Researcher: How does a nanobody grip a helical surface where a few greasy side chains lie among many charged ones, which are costly to take out of water? The target is a DUF465 domain-containing protein from Desulfovibrionales.

Target sequence: MEQYELDLITKYGDQDPQIKELWEEHLSLERELERFANKPFLSPQEESQMKEIKKRKLAGKSKLQDLLEEYRKREA

Starting nanobody: QVQLQESGGGLVQAGGSLRLSCAASGTLSYILLDGWYRQAPGKEREFVATITSGGSTNYADSVKGRFTISRDNAKNTVYLQMNSLKPEDTAVYYCAVSRNPFSRTAGEFDYWGQGTQVTVSS

Here is the predicted structure of the unmutated complex.
Amino acid sequence: MEQYELDLITKYGDQDPQIKELWEEHLSLERELERFANKPFLSPQEESQMKEIKKRKLAGKSKLQDLLEEYRKREA
Amino acid sequence: QVQLQESGGGLVQAGGSLRLSCAASGTLSYILLDGWYRQAPGKEREFVATITSGGSTNYADSVKGRFTISRDNAKNTVYLQMNSLKPEDTAVYYCAVSRNPFSRTAGEFDYWGQGTQVTVSS
Repeated sequence: MEQYELDLITKYGDQDPQIKELWEEHLSLERELERFANKPFLSPQEESQMKEIKKRKLAGKSKLQDLLEEYRKREA
Repeated sequence: QVQLQESGGGLVQAGGSLRLSCAASGTLSYILLDGWYRQAPGKEREFVATITSGGSTNYADSVKGRFTISRDNAKNTVYLQMNSLKPEDTAVYYCAVSRNPFSRTAGEFDYWGQGTQVTVSS
């Protein structure tokens, strides 16, 4: 995430529930990934879970960036 | 990953002023909310003030008009200017930070300082 995107989240997130929900989901998925980062070994099931979480995080980030772009255009 | 250090606490007479500082170090990417909380003996930790990375502020009703939160982005330091202090302001003051600018409760903050004592005598 670029700094201007973080600024848009901060500015508009209280008035747009989609921004708030997508950002809070992003942070939640990051916390889940941190659980795996502290383990020396992952089971095949854990590796699959980690990959699914990364996929969800990327999809949510894309949705958020698209939404933020609409706000950026309004400020231009 | 983030370490917070409060300073500026002490003993002051009622009606006096203090300025608290909170210096942040470590991995500071995506810190979007800074806040001050306080805890008096025998009480739960209480919200005092927050400031977003964009400069938007929020205050507890009990401190509005007397306390001012501000931030120096170049120094990664947050300040709490406390004026017209009352004995009821006596507490340990904690700074806290979050990656979530929508955090509304103490449990939603990611990192906390160790606290600085403020004592207001009558």

Modeller: It has to cover the nonpolar patches while leaving polar groups a partner or access to solvent. The structures and outcomes here all come from computation, with no experimental test. Numbering runs sequentially along each chain, not by an antibody scheme. Each trial changes the nanobody and is compared with the template, the best design up to that point.

Researcher: What does L32D do in CDR1?

Modeller: Predicted binding is much weaker. L32 rests against the target's L6 and W23, and with aspartate the model cannot place the nanobody reliably. Burying a carboxylate against that nonpolar pair probably costs too much.

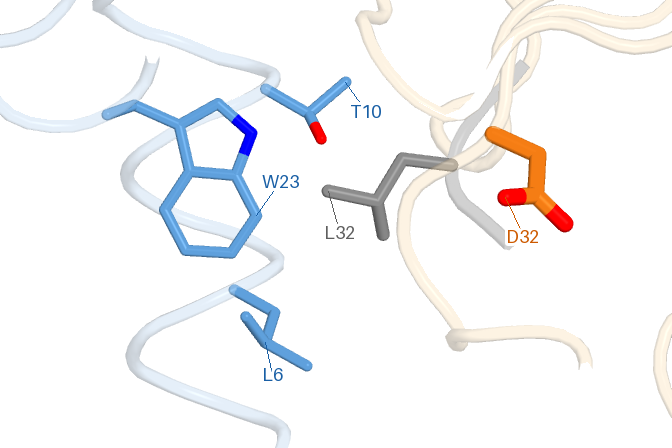
L32D beside target L6, T10 and W23, with the old side chain gray, the new one orange and target residues blue. Throughout, dashed lines are the polar contacts of just the one model drawn; some don't hold up in repeat predictions, and the text doesn't count them.

Researcher: And P101S, in CDR3?

Modeller: This also gives much weaker predicted binding. P101 sits against target T10, whereas the serine variant has no dependable binding position. Proline offers a nonpolar ring and restricts the backbone, so serine may sacrifice both fit and loop shape.

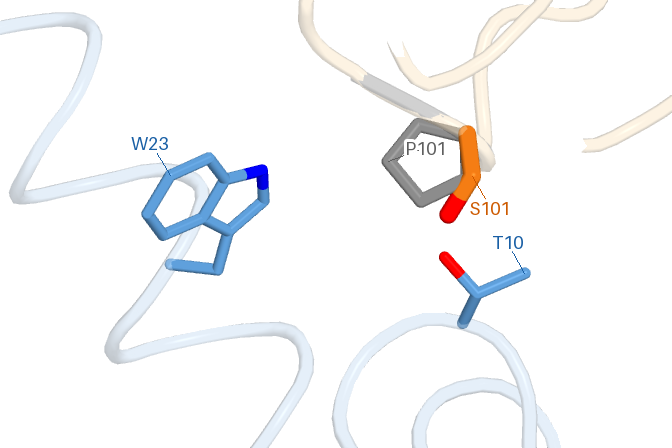
P101S with target T10 and W23.

Researcher: What about its neighbour, N100Y?

Modeller: Predicted binding weakens. N100 hydrogen-bonds to target E24 and touches L27; with tyrosine, the arrangement of the complex becomes uncertain. The large ring probably cannot reproduce the short amide's reach to that carboxylate.

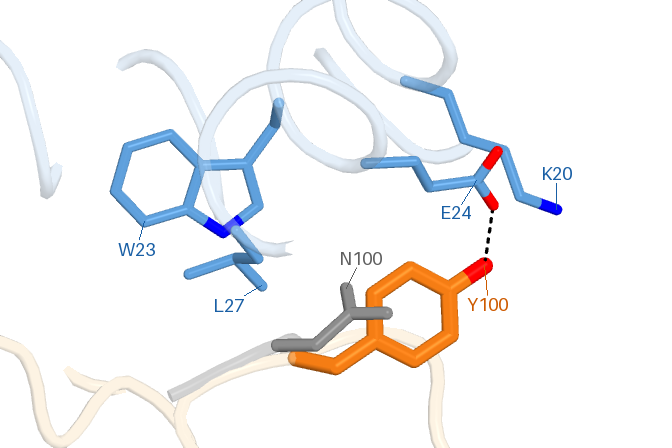
N100Y with target K20, W23, E24 and L27.

Researcher: How does S103I fare, further along CDR3?

Modeller: Predicted binding is stronger, so it enters the template. Neither serine nor isoleucine keeps a lasting contact with the target. Elsewhere, the nanobody's L32 now reaches target T10, and its G54 forms a backbone hydrogen bond to the same threonine. The effect looks indirect, perhaps through how the loops settle.

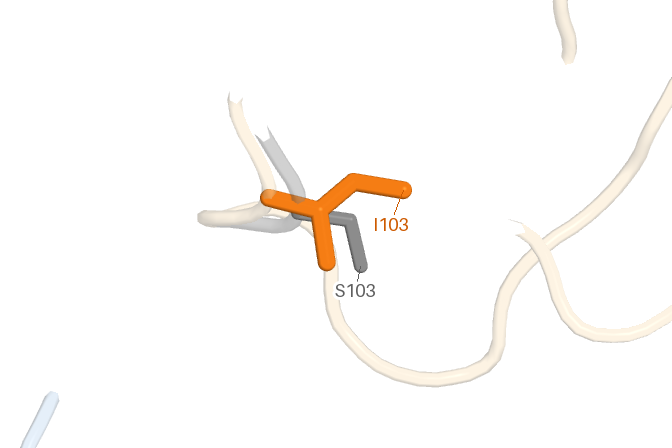
S103I, with no target residue near enough to draw.

Researcher: What happens with S53N in CDR2?

Modeller: Predicted binding is about the same, and serine stays. S53 only grazes the target's Q3, L6, D7 and T10, while asparagine hydrogen-bonds to D7. However, the nanobody's L32 and G54 lose their new contacts with T10, which may cancel the gain.

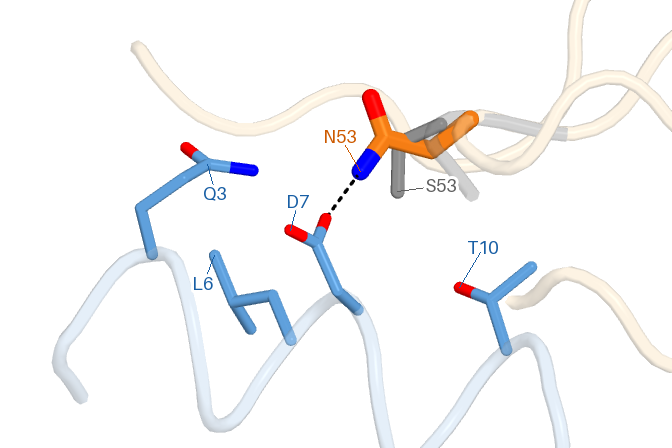
S53N with target Q3, L6, D7 and T10.

Researcher: And Y30V, in CDR1?

Modeller: It makes no real difference to predicted binding, so the template keeps tyrosine. Y30 lies against target L6 and W23, and the smaller valine reaches only W23. The aromatic ring appears dispensable.

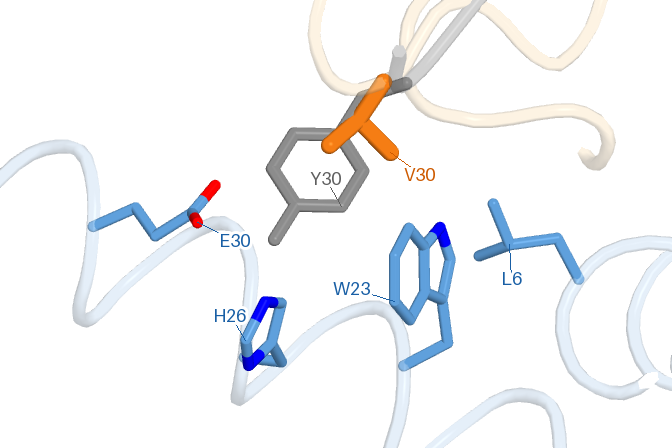
Y30V with target L6, W23, H26 and E30.

Researcher: What comes of R99I in CDR3?

Modeller: Weaker predicted binding. Both residues touch target L27 and make a backbone hydrogen bond to W23, so the contacts don't explain the drop. Isoleucine branches right next to the backbone, which might suit this loop poorly.

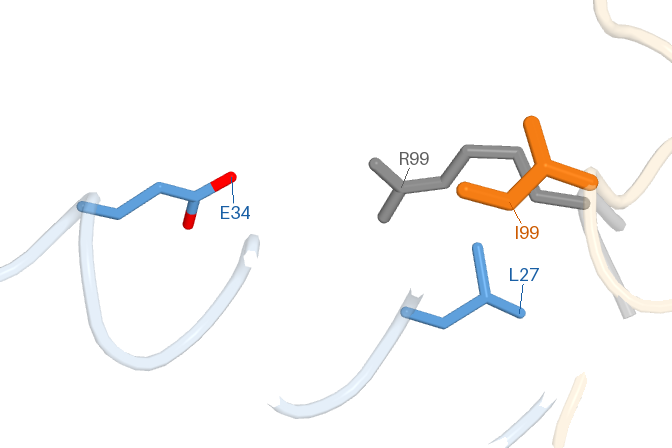
R99I with target L27 and E34.

Researcher: What about N100V?

Modeller: Predicted binding becomes much weaker. In this template N100 lies against target E24 and L27 and hydrogen-bonds to E24, but the valine variant finds no convincing placement. Valine is close to asparagine in size, yet its side chain cannot donate a hydrogen bond. Alongside the tyrosine result, this suggests the position needs both compactness and a donor.

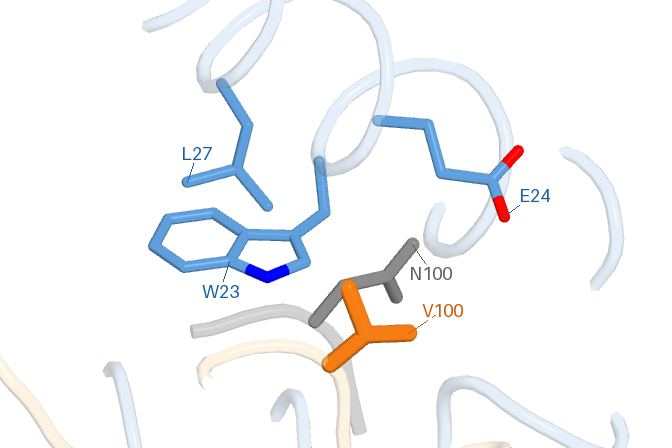
N100V with target W23, E24 and L27.

Researcher: How does G54V turn out in CDR2?

Modeller: It makes predicted binding stronger and joins S103I in the template. Glycine's backbone hydrogen bond to target T10 gives way to a valine nestled against D7, T10 and K11, while the nanobody's L32 loses touch with T10. Those target residues are polar, but their carbon atoms offer a surface that a small hydrophobic group can plausibly cover.

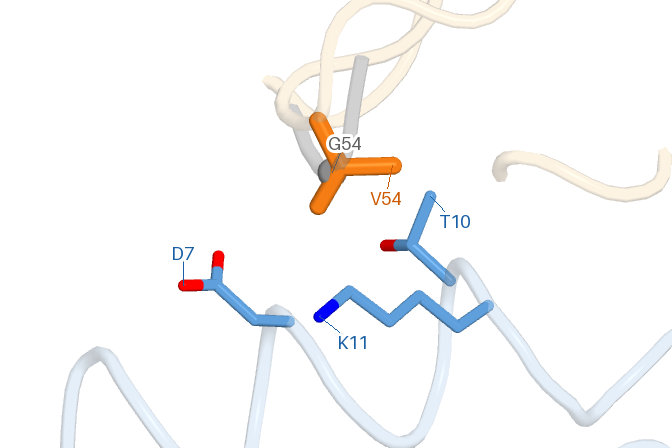
G54V with target D7, T10 and K11.

Researcher: And L32I?

Modeller: Predicted binding is much weaker. Isoleucine keeps leucine's contacts with target L6 and W23 and adds T10. The nanobody's R104 even gains a salt bridge to target D14 and escapes the like charge of K20. None of that explains the loss. Since both aspartate and leucine's own isomer fare badly, I infer that exact shape matters here as well as hydrophobicity.

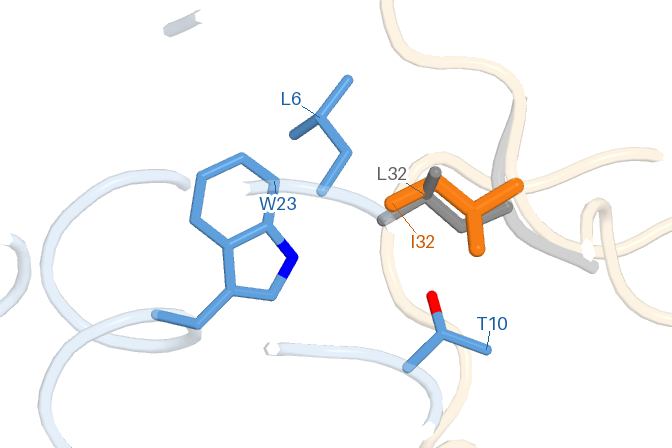
L32I with target L6, T10 and W23.

Researcher: What does Y30N do?

Modeller: Predicted binding hardly moves, and the template stands. Asparagine keeps target L6 but gives up W23, the reverse of valine, and the nanobody's R104 is no longer close to target K20. Position 30 seems to accept smaller residues, whether polar or nonpolar.

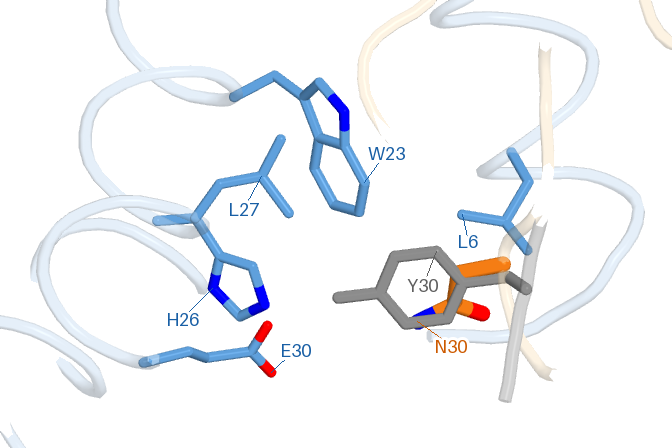
Y30N with target L6, W23, H26, L27 and E30.

Researcher: What about V54Y/R99D/N100D together?

Modeller: The combination leaves predicted binding much weaker, with no trustworthy model of the complex. It replaces the valine against target D7, T10 and K11, the arginine that here forms salt bridges to E30 and E34, and the asparagine bonded to E24. New carboxylates facing those glutamates would probably be repelled, but the trial cannot apportion blame among the changes.

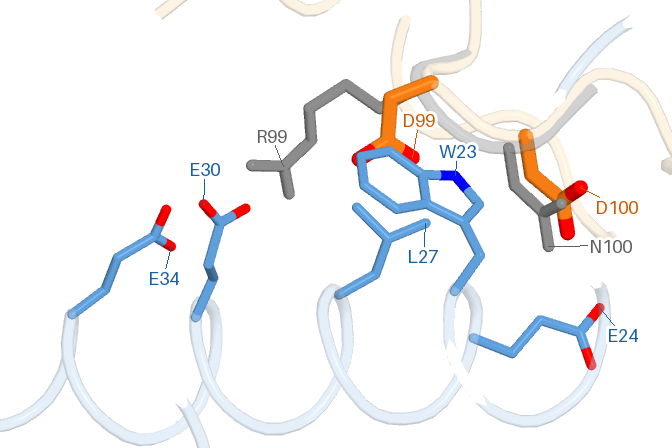
R99D/N100D, laid onto the earlier design's pose, with target W23, E24, L27, E30 and E34.

Researcher: And S53N, on the present template?

Modeller: This time predicted binding is stronger, and the change is kept. Serine merely brushes target D7 and T10, whereas asparagine hydrogen-bonds to both and rests against T10. The nanobody's R104 also trades its proximity to target K20 for a salt bridge with D14. The only sequence difference from the earlier trial is valine at 54, which may help position the amide. A change's value can depend on its neighbours.

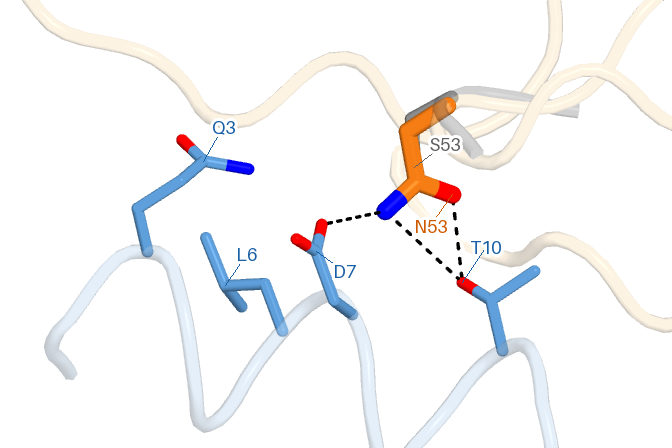
S53N with target Q3, L6, D7 and T10.

Researcher: What is the effect of F102T in CDR3?

Modeller: Predicted binding gets weaker. The phenylalanine spans target I9, G13, D14, K20 and W23. Threonine keeps G13 and D14 and hydrogen-bonds to K20, but no longer reaches I9 or W23. Glycine's lack of a side chain leaves room on the target helix for a ring, and a hydrogen bond apparently cannot repay the lost nonpolar coverage.

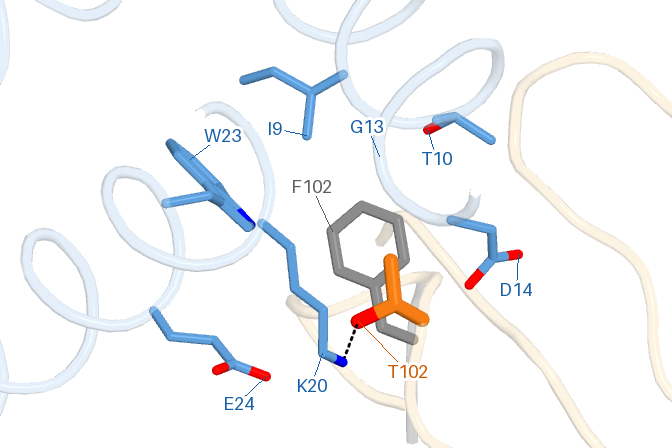
F102T with target I9, T10, G13, D14, K20, W23 and E24.

Researcher: And T52I, in CDR2?

Modeller: The prediction is for weaker binding. Either residue touches target T10, but with isoleucine the nanobody's V54 loses contact with target K11. Exchanging a hydroxyl for a larger hydrocarbon group may nudge the loop out of place.

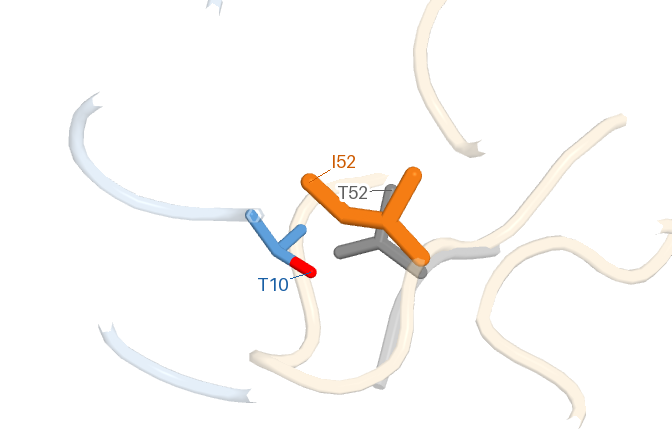
T52I with target T10.

Researcher: How does L28T/R104K/T105R fare, across CDR1 and CDR3?

Modeller: Predicted binding is stronger, and the template takes all three. Positions 28 and 105 have no persistent target contact before or after. R104 had a salt bridge to target D14, which lysine only skims. The contacts don't account for the improvement, and no single change can be credited. Added positive charge might suit this acidic site, but that is conjecture.

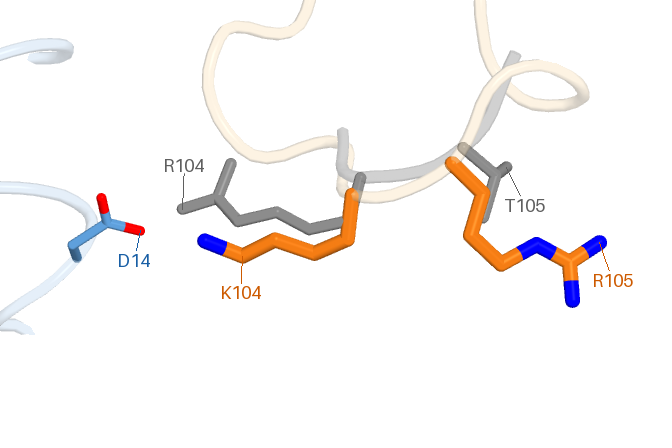
R104K/T105R with target D14.

Researcher: What about R99F?

Modeller: Predicted binding is essentially unchanged, so arginine remains. Phenylalanine preserves the backbone hydrogen bond to target W23 and the contact with L27. The salt bridge to E34 goes, and the nanobody's Y30 loses target M1 and L6. Positive charge therefore seems optional at 99. Unlike isoleucine, arginine and phenylalanine are both unbranched at the first side-chain carbon, which may matter more, though the templates differ.

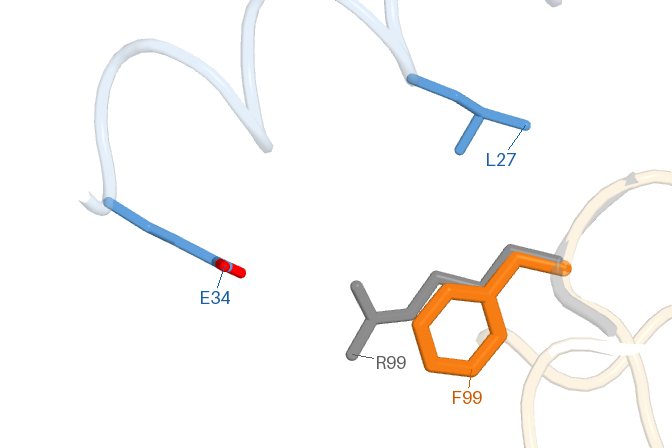
R99F with target L27 and E34.

Researcher: What happens with V54G?

Modeller: Predicted binding turns much weaker. Valine's contacts with target D7, T10 and K11 vanish, and glycine does not recover its earlier hydrogen bond. This reversal supports the idea that the valine side chain matters, possibly also by steadying its neighbour N53.

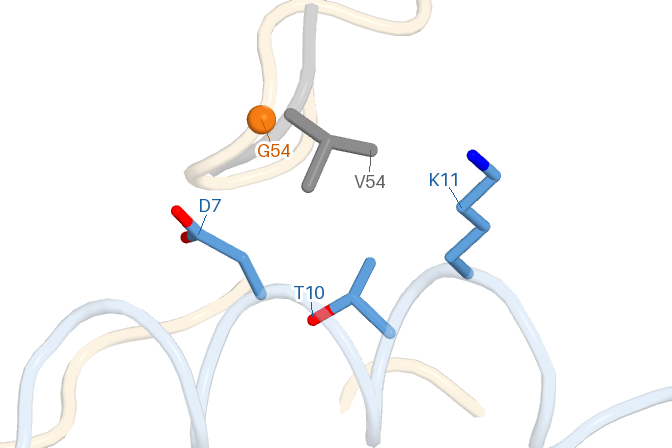
V54G with target D7, T10 and K11.

Researcher: And T52N?

Modeller: Predicted binding stays about level, and threonine is retained. Asparagine also rests against target T10, although the nanobody's Y30 loses target M1. Set beside the isoleucine result, this suggests a preference for a small polar residue at 52.

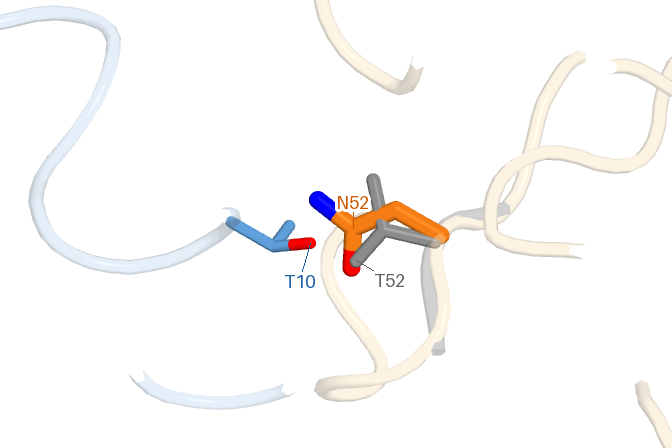
T52N with target T10.

Researcher: Which design comes out best overall?

Modeller: The one carrying L28T/S53N/G54V/S103I/R104K/T105R. Its predicted binding is much stronger than the starting nanobody's, and its interface is modelled with confidence.

Final nanobody: QVQLQESGGGLVQAGGSLRLSCAASGTTSYILLDGWYRQAPGKEREFVATITNVGSTNYADSVKGRFTISRDNAKNTVYLQMNSLKPEDTAVYYCAVSRNPFIKRAGEFDYWGQGTQVTVSS

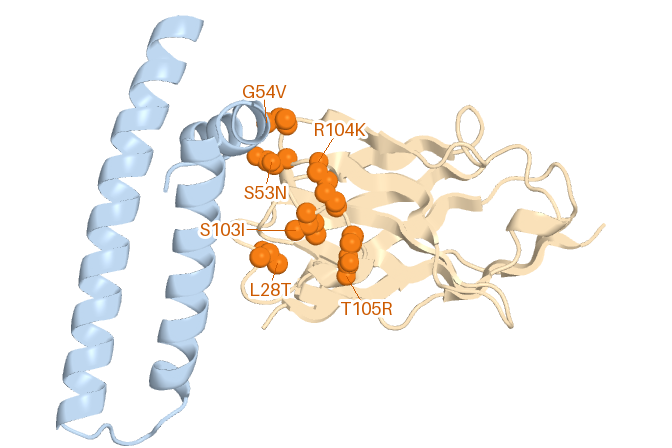
The whole final complex, with the target pale blue, the nanobody pale orange and side chains that differ from the start as orange spheres.

Researcher: So what does this target want from a binder?

Modeller: The predictions favor well-fitted nonpolar side chains: leucine at 32 against target L6 and W23, proline at 101 against T10, a broad ring at 102 over I9 and G13, and valine at 54 against D7, T10 and K11. Among these they favor short amides, with N100 bonding to target E24 and, once valine is beside it, N53 bonding to D7 and T10.

Position 52 does best small and polar. Position 99, with its backbone bond to target W23, accepts arginine or phenylalanine, and position 30 is tolerant. Away from the main contacts, the predictions also favor isoleucine at 103 and, as a group, L28T/R104K/T105R.

They argue against aspartate at 32, isoleucine at 32, 52 or 99, tyrosine or valine at 100, serine at 101, and shrinking 54 or 102. Acids facing the target's glutamates look risky too, though they appear only in a combined trial. Throughout, side-chain shape and a well-placed hydrogen bond seem better guides than simply adding contacts or salt bridges.